The target is a pyridoxamine 5'-phosphate oxidase family protein from Actinomycetota.

Target sequence: MTDGPFTHLVTSEEELRAGGYPEPPPRAWAKELEALDEHCAAFLARSPLVMLATSSPGGRPTVSPRGGPAGFVRMLDPSRIAWADLTGNRRLDAFRHILANPEVGLLACIPGLRETLRIDGTAYLTRDPAILRAVDVPGRTAELAVGLRVRVAFLQCGKAMIRSRVWEPESWPAAEDLPSPARMLRAARADGTSLEEVEAILDESYTTRLW

Starting binder sequence: GIAEELAAQQYAELYRLARDNPDISDAEFQAAAVRIFYRYRERGREAGVGDYFDDPDNSTEFFVSVYDLIRERNAR

A model of the two together, with the target as the first chain:
């Protein structure tokens, strides 16, 4: 019946709900807000890490992390937040998406907290001097900010963080069991660059060019 | 006018918050400043000058002042 990579597909919401996904009771849902309240703003003030989702006009998505000091995602009013471009590798995928399709999703995390804050809206690349001043980090003047006009914000339940034990250091793999990013990058290059050279490139990037 | 008076009170509260709480964390300071913002937004609406506090330029200016105070404190 299908010619895709999987069979036994669920192909309607009716089928999905009948098969063990009934409508949740209304009070089981996180309340969605159309603007930030003071609790959402306080959450952002403590967050050093967000995941940004963007997509092409054809709907091809990408997700990338953005990190900085806690509170680097700055509130400008209840419907507008912004952060400085602190990306280190100069890949422009997210920016190219934003220029062509401004719809984005943001997932803010606070290390140690199970719940996350989801903010969806429209993103803009701006050099407005007032916004650049709002998003500056110590020791570096921001040249570009990403602004986000909030469409919806809500607290997302903590079950994924609980099940993964992501905030429990005793559950993490031993250092020697972690994958080697240098080996992965070297393999992808396939150009004769040695492992040691790739390691040096990464080290210089993560120390000298971190900010 | 009424808007200017409320705005002056709003900024005065922000500067007192910074002065009177030298050991407050950046996150706690931001959260307290956000509470000041929402309180004056409500006061402005009650006083018939909600347009001032709903204007994005005025809100941005207030929050720039919040972030300037954080930067000044952290530069010491």
């Amino acid at each position: 019946m299908t010619d895709g990579p999987f069979t036994h597909l669920v192909t309607s919401e009716e089928e999905l709900r009948a098969g063990g996904y009934p409508e949740p009771p209304p009070r089981a849902w996180a309340k969605e807000l159309e603007a930030l309240d003071e609790h959402c703003a306080a959450f952002l003030a403590r967050s050093p890490l967000v995941m940004l989702a963007t997509s092409s006009p054809g709907g091809r998505p990408t997700v990338s992390p953005r990190g900085g000091p806690a509170g680097f995602v700055r509130m400008l009013d209840p419907s507008r937040i912004a952060w400085a471009d602190l990306t280190g590798n100069r890949r422009l995928d997210a920016f190219r998406h934003i220029l062509a399709n401004p719809e984005v999703g943001l997932l803010a995390c606070i290390p140690g907290l199970r719940e996350t804050l989801r903010i969806d809206g429209t993103a803009y690349l701006t050099r407005d001097p007032a916004i650049l001043r709002a998003v500056d980090v110590p020791g570096r003047t921001a040249e570009l900010a990403v602004g986000l006009r909030v469409r919806v914000a809500f607290l997302q339940c903590g079950k994924a963080m609980i099940r993964s034990r992501v905030w429990e250091p005793e559950s993490w793999p031993a250092a020697e069991d972690l994958p080697s990013p240098a080996r992965m990058l070297r393999a992808a290059r396939a150009d004769g660059t040695s492992l040691e050279e790739v390691e040096a490139i990464l080290d210089e990037s993560y120390t000298t060019r971190l900010w | 006018g009424i808007a200017e008076e409320l705005a002056a009170q709003q900024y005065a509260e922000l500067y007192r918050l910074a002065r009177d709480n030298p050991d407050i964390s950046d996150a706690e300071f931001q959260a307290a400043a956000v509470r000041i913002f929402y309180r004056y937004r409500e006061r402005g609406r009650e006083a018939g000058v909600g347009d001032y506090f709903d204007d994005p330029d005025n809100s941005t200016e207030f929050f720039v002042s919040v972030y300037d105070l954080i930067r000044e404190r952290n530069a010491r």

Every structure and binding outcome here is a computed prediction, not a measurement.

Problem: Would you expect Y38F and Y67D to help the starting binder engage the target?

Solution: No, they should hinder it severely. In the starting design, binder Y38 in helix 2 lies against target D37, E38, M75 and P78 and hydrogen-bonds to L36's backbone. Binder Y67 in helix 4 rests on target R74, M75 and A134 and hydrogen-bonds to M75's backbone. The variant cannot be placed reliably on the target. Trading a ring for a short, charged aspartate is the likelier culprit.

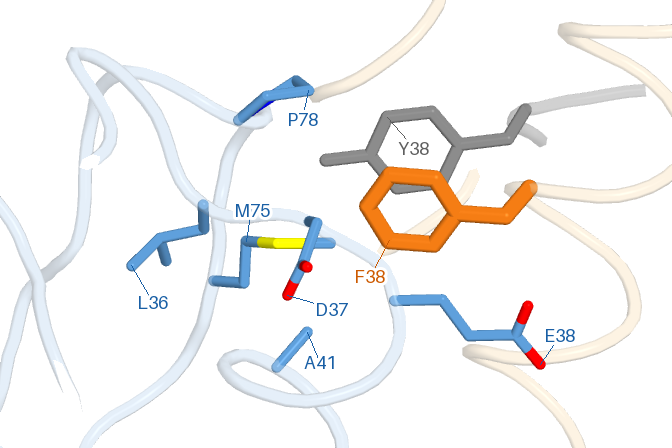
Y38F near target L36, D37, E38, M75 and P78, with the old side chain gray, the new one orange and target residues blue. In every panel, a dashed line is a polar contact in that particular model; the text goes by what most predictions agree on, which may be fewer bonds.

Problem: Do E28V and F63I hurt or help binding?

Solution: They hurt badly, the prediction says. Binder E28 only grazes target R46, and valine makes no lasting contact. At binder position 63, in helix 4, isoleucine meets target M75 and L76 just as phenylalanine does. The contacts leave the loss unexplained, though a broad ring may fit this nonpolar patch better.

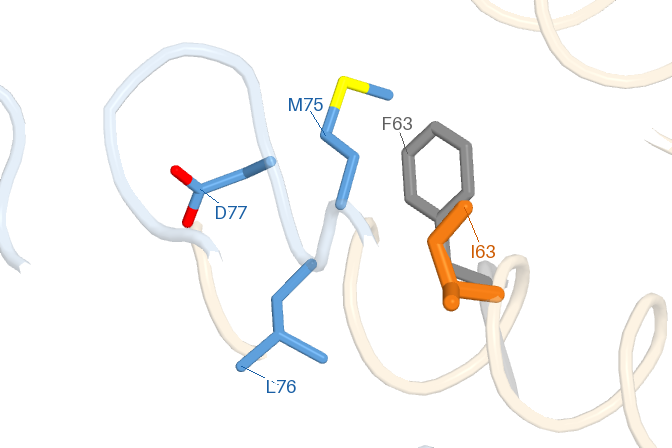
F63I beside target M75, L76 and D77.

Problem: Is the A31G, R71L variant a downgrade from the running best?

Solution: No, it is predicted to be a lateral move. Glycine gives up binder A31's contact with target A42. Binder R71 hydrogen-bonds to target R133's backbone but sits near the positive charges of R74 and R133, while leucine rests on target D136. Relief from repulsion may offset the lost contacts.

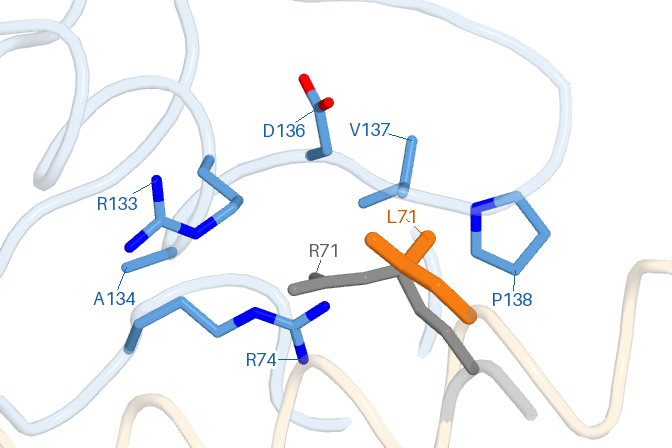
R71L among target R74, R133 and D136.

Problem: What consequence do V34W and P56D have for binding?

Solution: Predicted binding weakens. Binder V34, in helix 2, sits against target E38 and A41. Tryptophan also reaches target D37, M75, D77 and P78, while binder Y38 loses its hold on L36, D37 and E38, which suggests crowding. Binder D56 gains a salt bridge to target R80 but approaches the negative D77, so either replacement could be responsible.

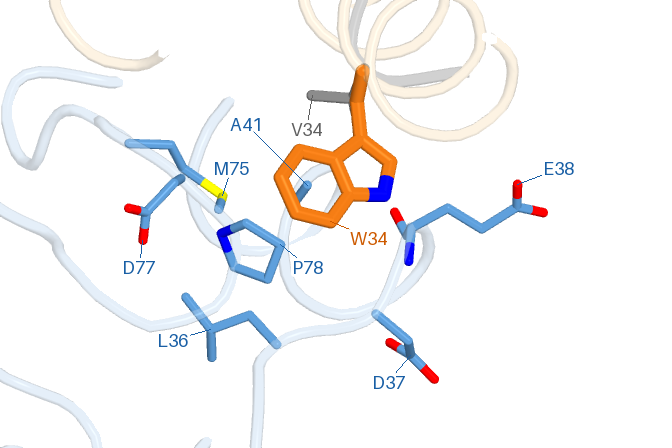
V34W with target D37, E38, A41, M75, D77 and P78.

Problem: Would you expect E28V and R71K to improve engagement?

Solution: No, modelled engagement seems unaffected. Binder K71 swaps arginine's contacts with target R133 for a salt bridge to D136, with no net benefit. V28 again has no stable partner, and its apparent harmlessness here points to F63I as the source of the earlier loss.

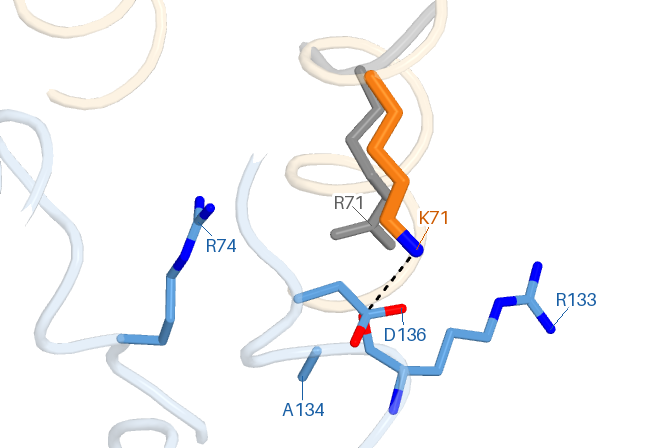
R71K near target R74, R133 and D136.

Problem: Say whether Y38F and E42R hurt or help binding.

Solution: They are predicted to help, and this variant becomes the running best. Binder F38 loses the hydrogen bond to target L36 but keeps the ring's contacts with D37, E38, M75 and P78. Binder E42 has no stable contact, whereas R42 brushes target E38 and may suit its negative charge. Neither replacement can take sole credit, but the hydroxyl looks dispensable, implicating Y67D in the first variant.

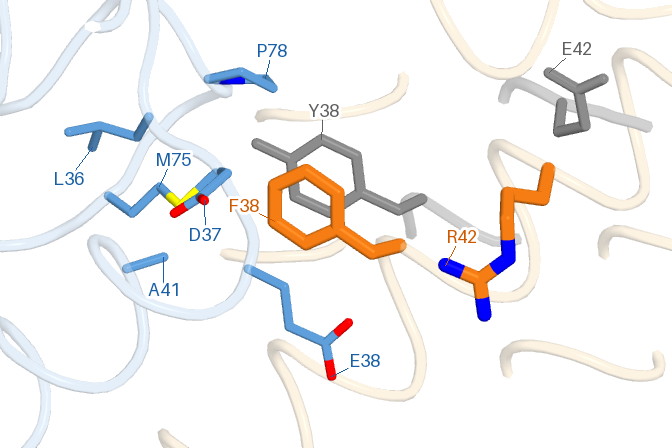
Y38F and E42R near target L36, D37, E38, M75 and P78.

Problem: Should the Q30E, R35I variant be considered a downgrade?

Solution: Yes, a predicted downgrade. In helix 2, binder Q30 lightly touches target A45, A70, G71 and R74, and glutamate forms a salt bridge with R74. Isoleucine removes binder R35's charge clash with target R46, but also its contact with E38. That lost contact, or the cost of drawing glutamate out of water, may outweigh the gains.

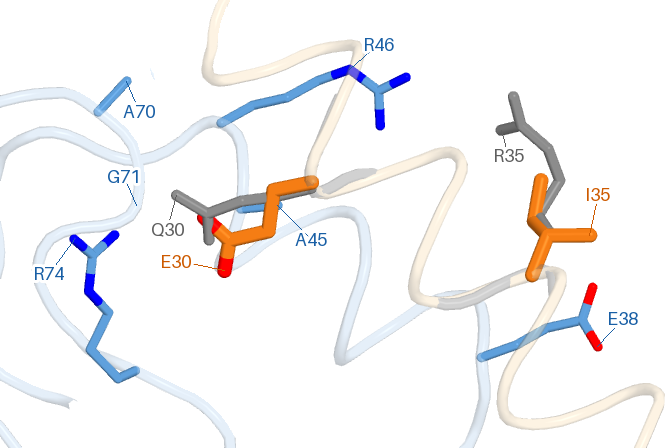
Q30E and R35I with target E38, A45, R46 and R74.

Problem: How do F38E and T60A affect binding?

Solution: Predicted binding becomes far weaker, and no dependable bound arrangement emerges. Glutamate replaces the binder's ring with a negative charge at a site lined by acidic target D37 and E38. Alanine removes the hydroxyl with which binder T60 can hydrogen-bond to target R80, right where the binder's backbone bonds to L76's. Either change could be damaging.

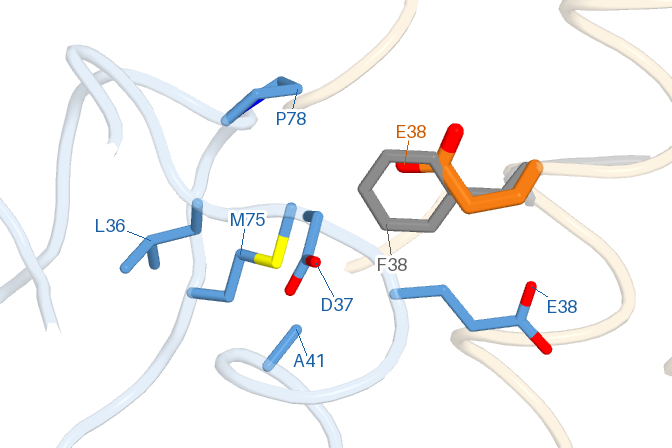
F38E laid onto the earlier design's pose, near target D37, E38, M75 and P78.

Problem: Would you expect S59A and V64L to help the binder engage?

Solution: Yes, they should, and both join Y38F and E42R in the running best. In helix 4, binder A59 keeps serine's contact with target D77. L64 skims target L76, A130 and A134, where valine skims A130, R133 and A134. Elsewhere, binder Q30 gains a hydrogen bond to target G71's backbone, P56 meets D77 and Y67 settles against M75. Both replacements favor helix formation, so better seating is a plausible explanation.

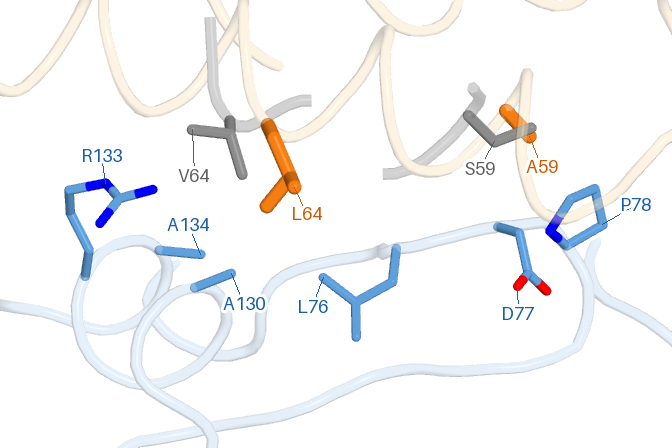
S59A and V64L near target L76, D77, A130, R133 and A134.

Problem: Do A27I and Y67F help or hurt?

Solution: They hurt predicted binding. Binder F67 keeps its contacts with target R74, M75 and A134 but cannot hydrogen-bond to M75's backbone. Binder A27 grazes target A45 and A70, whereas the bulkier isoleucine presses on R46 and A70, and nearby binder Q30 loses target G71. The missing hydroxyl or the added bulk could explain the decline.

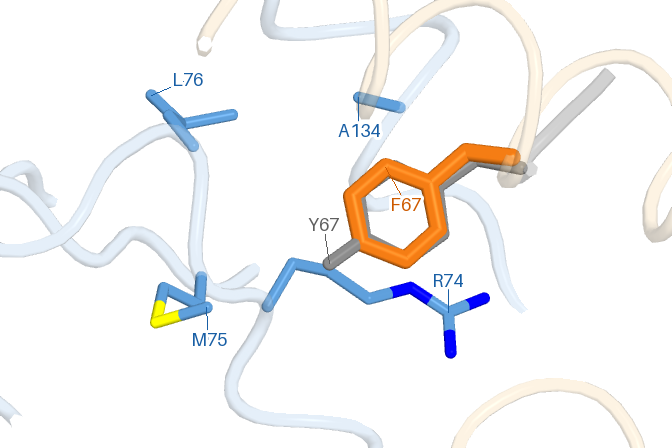
Y67F against target R74, M75 and A134.

Problem: Is the R41L, Y67E variant a step down from the running best?

Solution: Yes, a large one in the prediction. Binder R41 only brushes target P78, and leucine finds no lasting partner. Binder E67 forms a salt bridge with target R74 but loses tyrosine's packing and hydrogen bond with M75, while binder Q30 again releases G71. Together with Y67D, this suggests that charge pairing cannot substitute for tyrosine here.

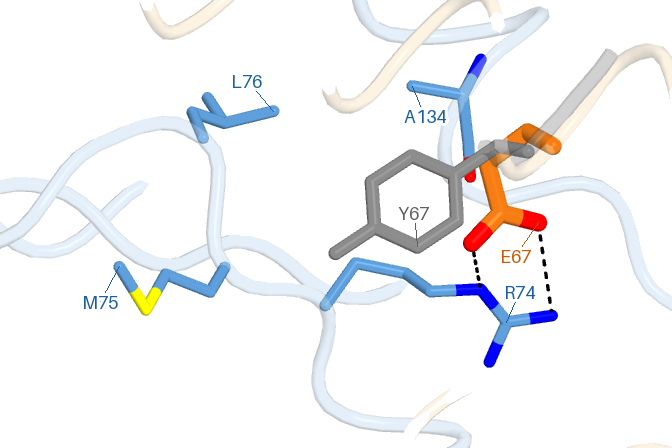
Y67E beside target R74, M75 and A134.

Problem: What do E28K and A59E do to binding?

Solution: Binding is expected to weaken. Binder position 28 makes no sustained contact with either side chain. E59 keeps alanine's contact with target D77 and reaches P78, but puts its negative charge beside D77's, and binder P56 loses D77. Repulsion is the natural suspect.

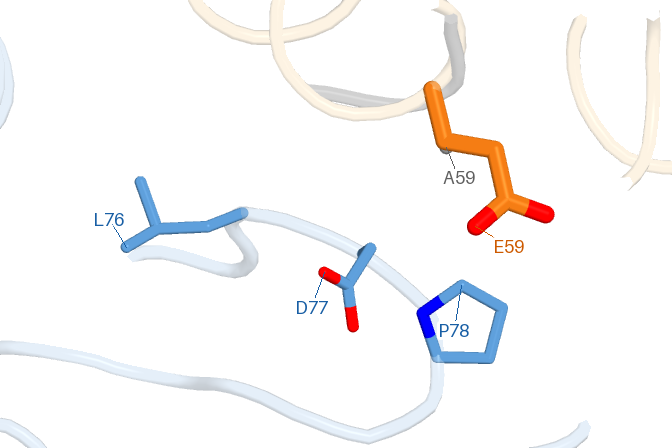
A59E near target L76, D77 and P78.

Problem: Would you expect V34I and N74D to aid engagement?

Solution: No, predicted engagement is about the same, so neither is kept. Binder I34 meets target E38 and A41 as valine does, and position 74 only skims target P138 either way. Position 34 seems to have room for an extra methylene.

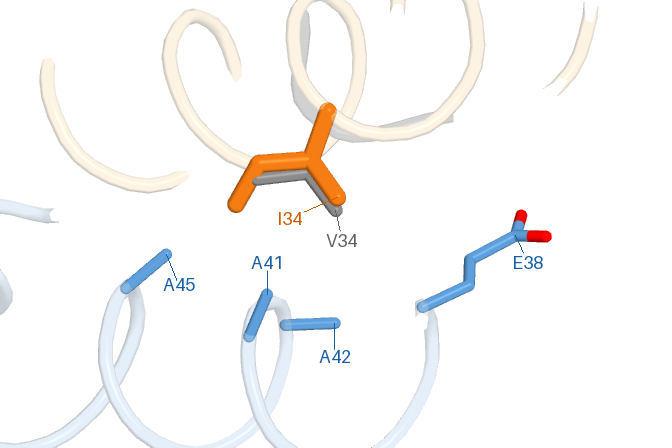
V34I with target E38, A41, A42 and A45.

Problem: Say whether F38R and P56K help or hurt.

Solution: They hurt in the model, and the binder shifts on the target. Binder R38 forms a salt bridge with target E38 but gives up the ring's packing against D37, E38 and M75. Binder K56 trades proline's contact with target D77 for a backbone hydrogen bond to R80. The ring may help seat helix 2, though the lost proline could also matter.

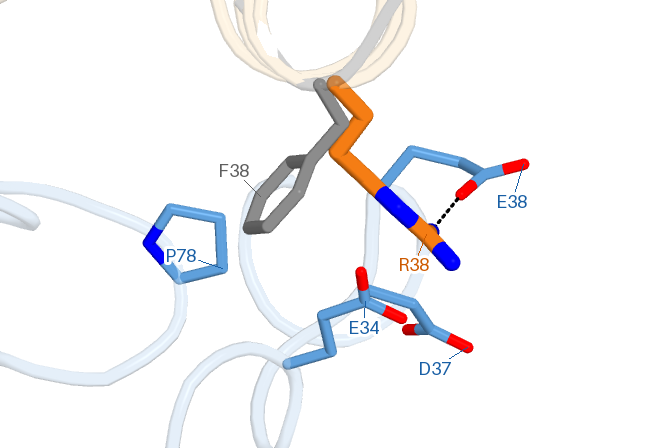
F38R near target E34, D37, E38 and P78, with the old binder laid onto the new pose.

Problem: Does the D55N, A59Q variant count as a downgrade?

Solution: No, the prediction is essentially level, and neither is kept. Binder position 55, in a loop, stays clear of the target. Q59 rests on target D77, as alanine does. Binder P56 loses D77 just as it does with E59, so glutamate's charge, rather than its size, probably explains that earlier decline.

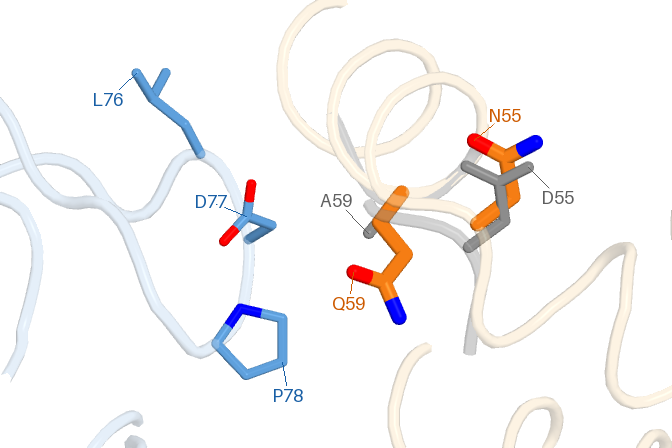
A59Q and D55N near target L76, D77 and P78.

The best design overall carries Y38F, E42R, S59A and V64L. It is predicted to bind far better than the start, and its interface is modelled with confidence.

Final binder sequence: GIAEELAAQQYAELYRLARDNPDISDAEFQAAAVRIFFRYRRRGREAGVGDYFDDPDNATEFFLSVYDLIRERNAR

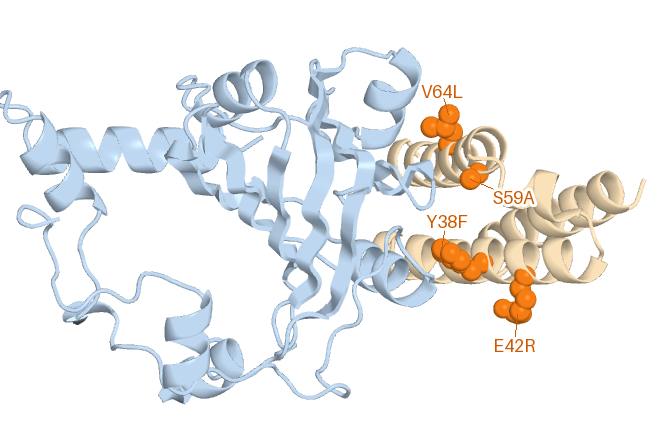
The final complex, with the target pale blue, the binder pale orange and side chains that differ from the start as orange spheres.

For this target, the predictions favor aromatic side chains around its M75: phenylalanine at binder positions 38 and 63, and tyrosine at 67, whose hydroxyl can reach M75's backbone. They also favor valine or isoleucine at binder position 34 against target E38 and A41, and an uncharged residue at 59 beside target D77. Around this core, the best design keeps binder Q30 bonded to target G71, T60 to L76 and R80, and D68 paired with R133, while binder position 71 tolerates arginine, lysine or leucine.

The changes to avoid, all seen in paired replacements, are charges in place of the rings at binder positions 38 and 67, loss of the ring at 63, tryptophan at 34 and an acid at 59. Here, predicted binding seems to depend more on preserving the aromatic packing than on adding salt bridges.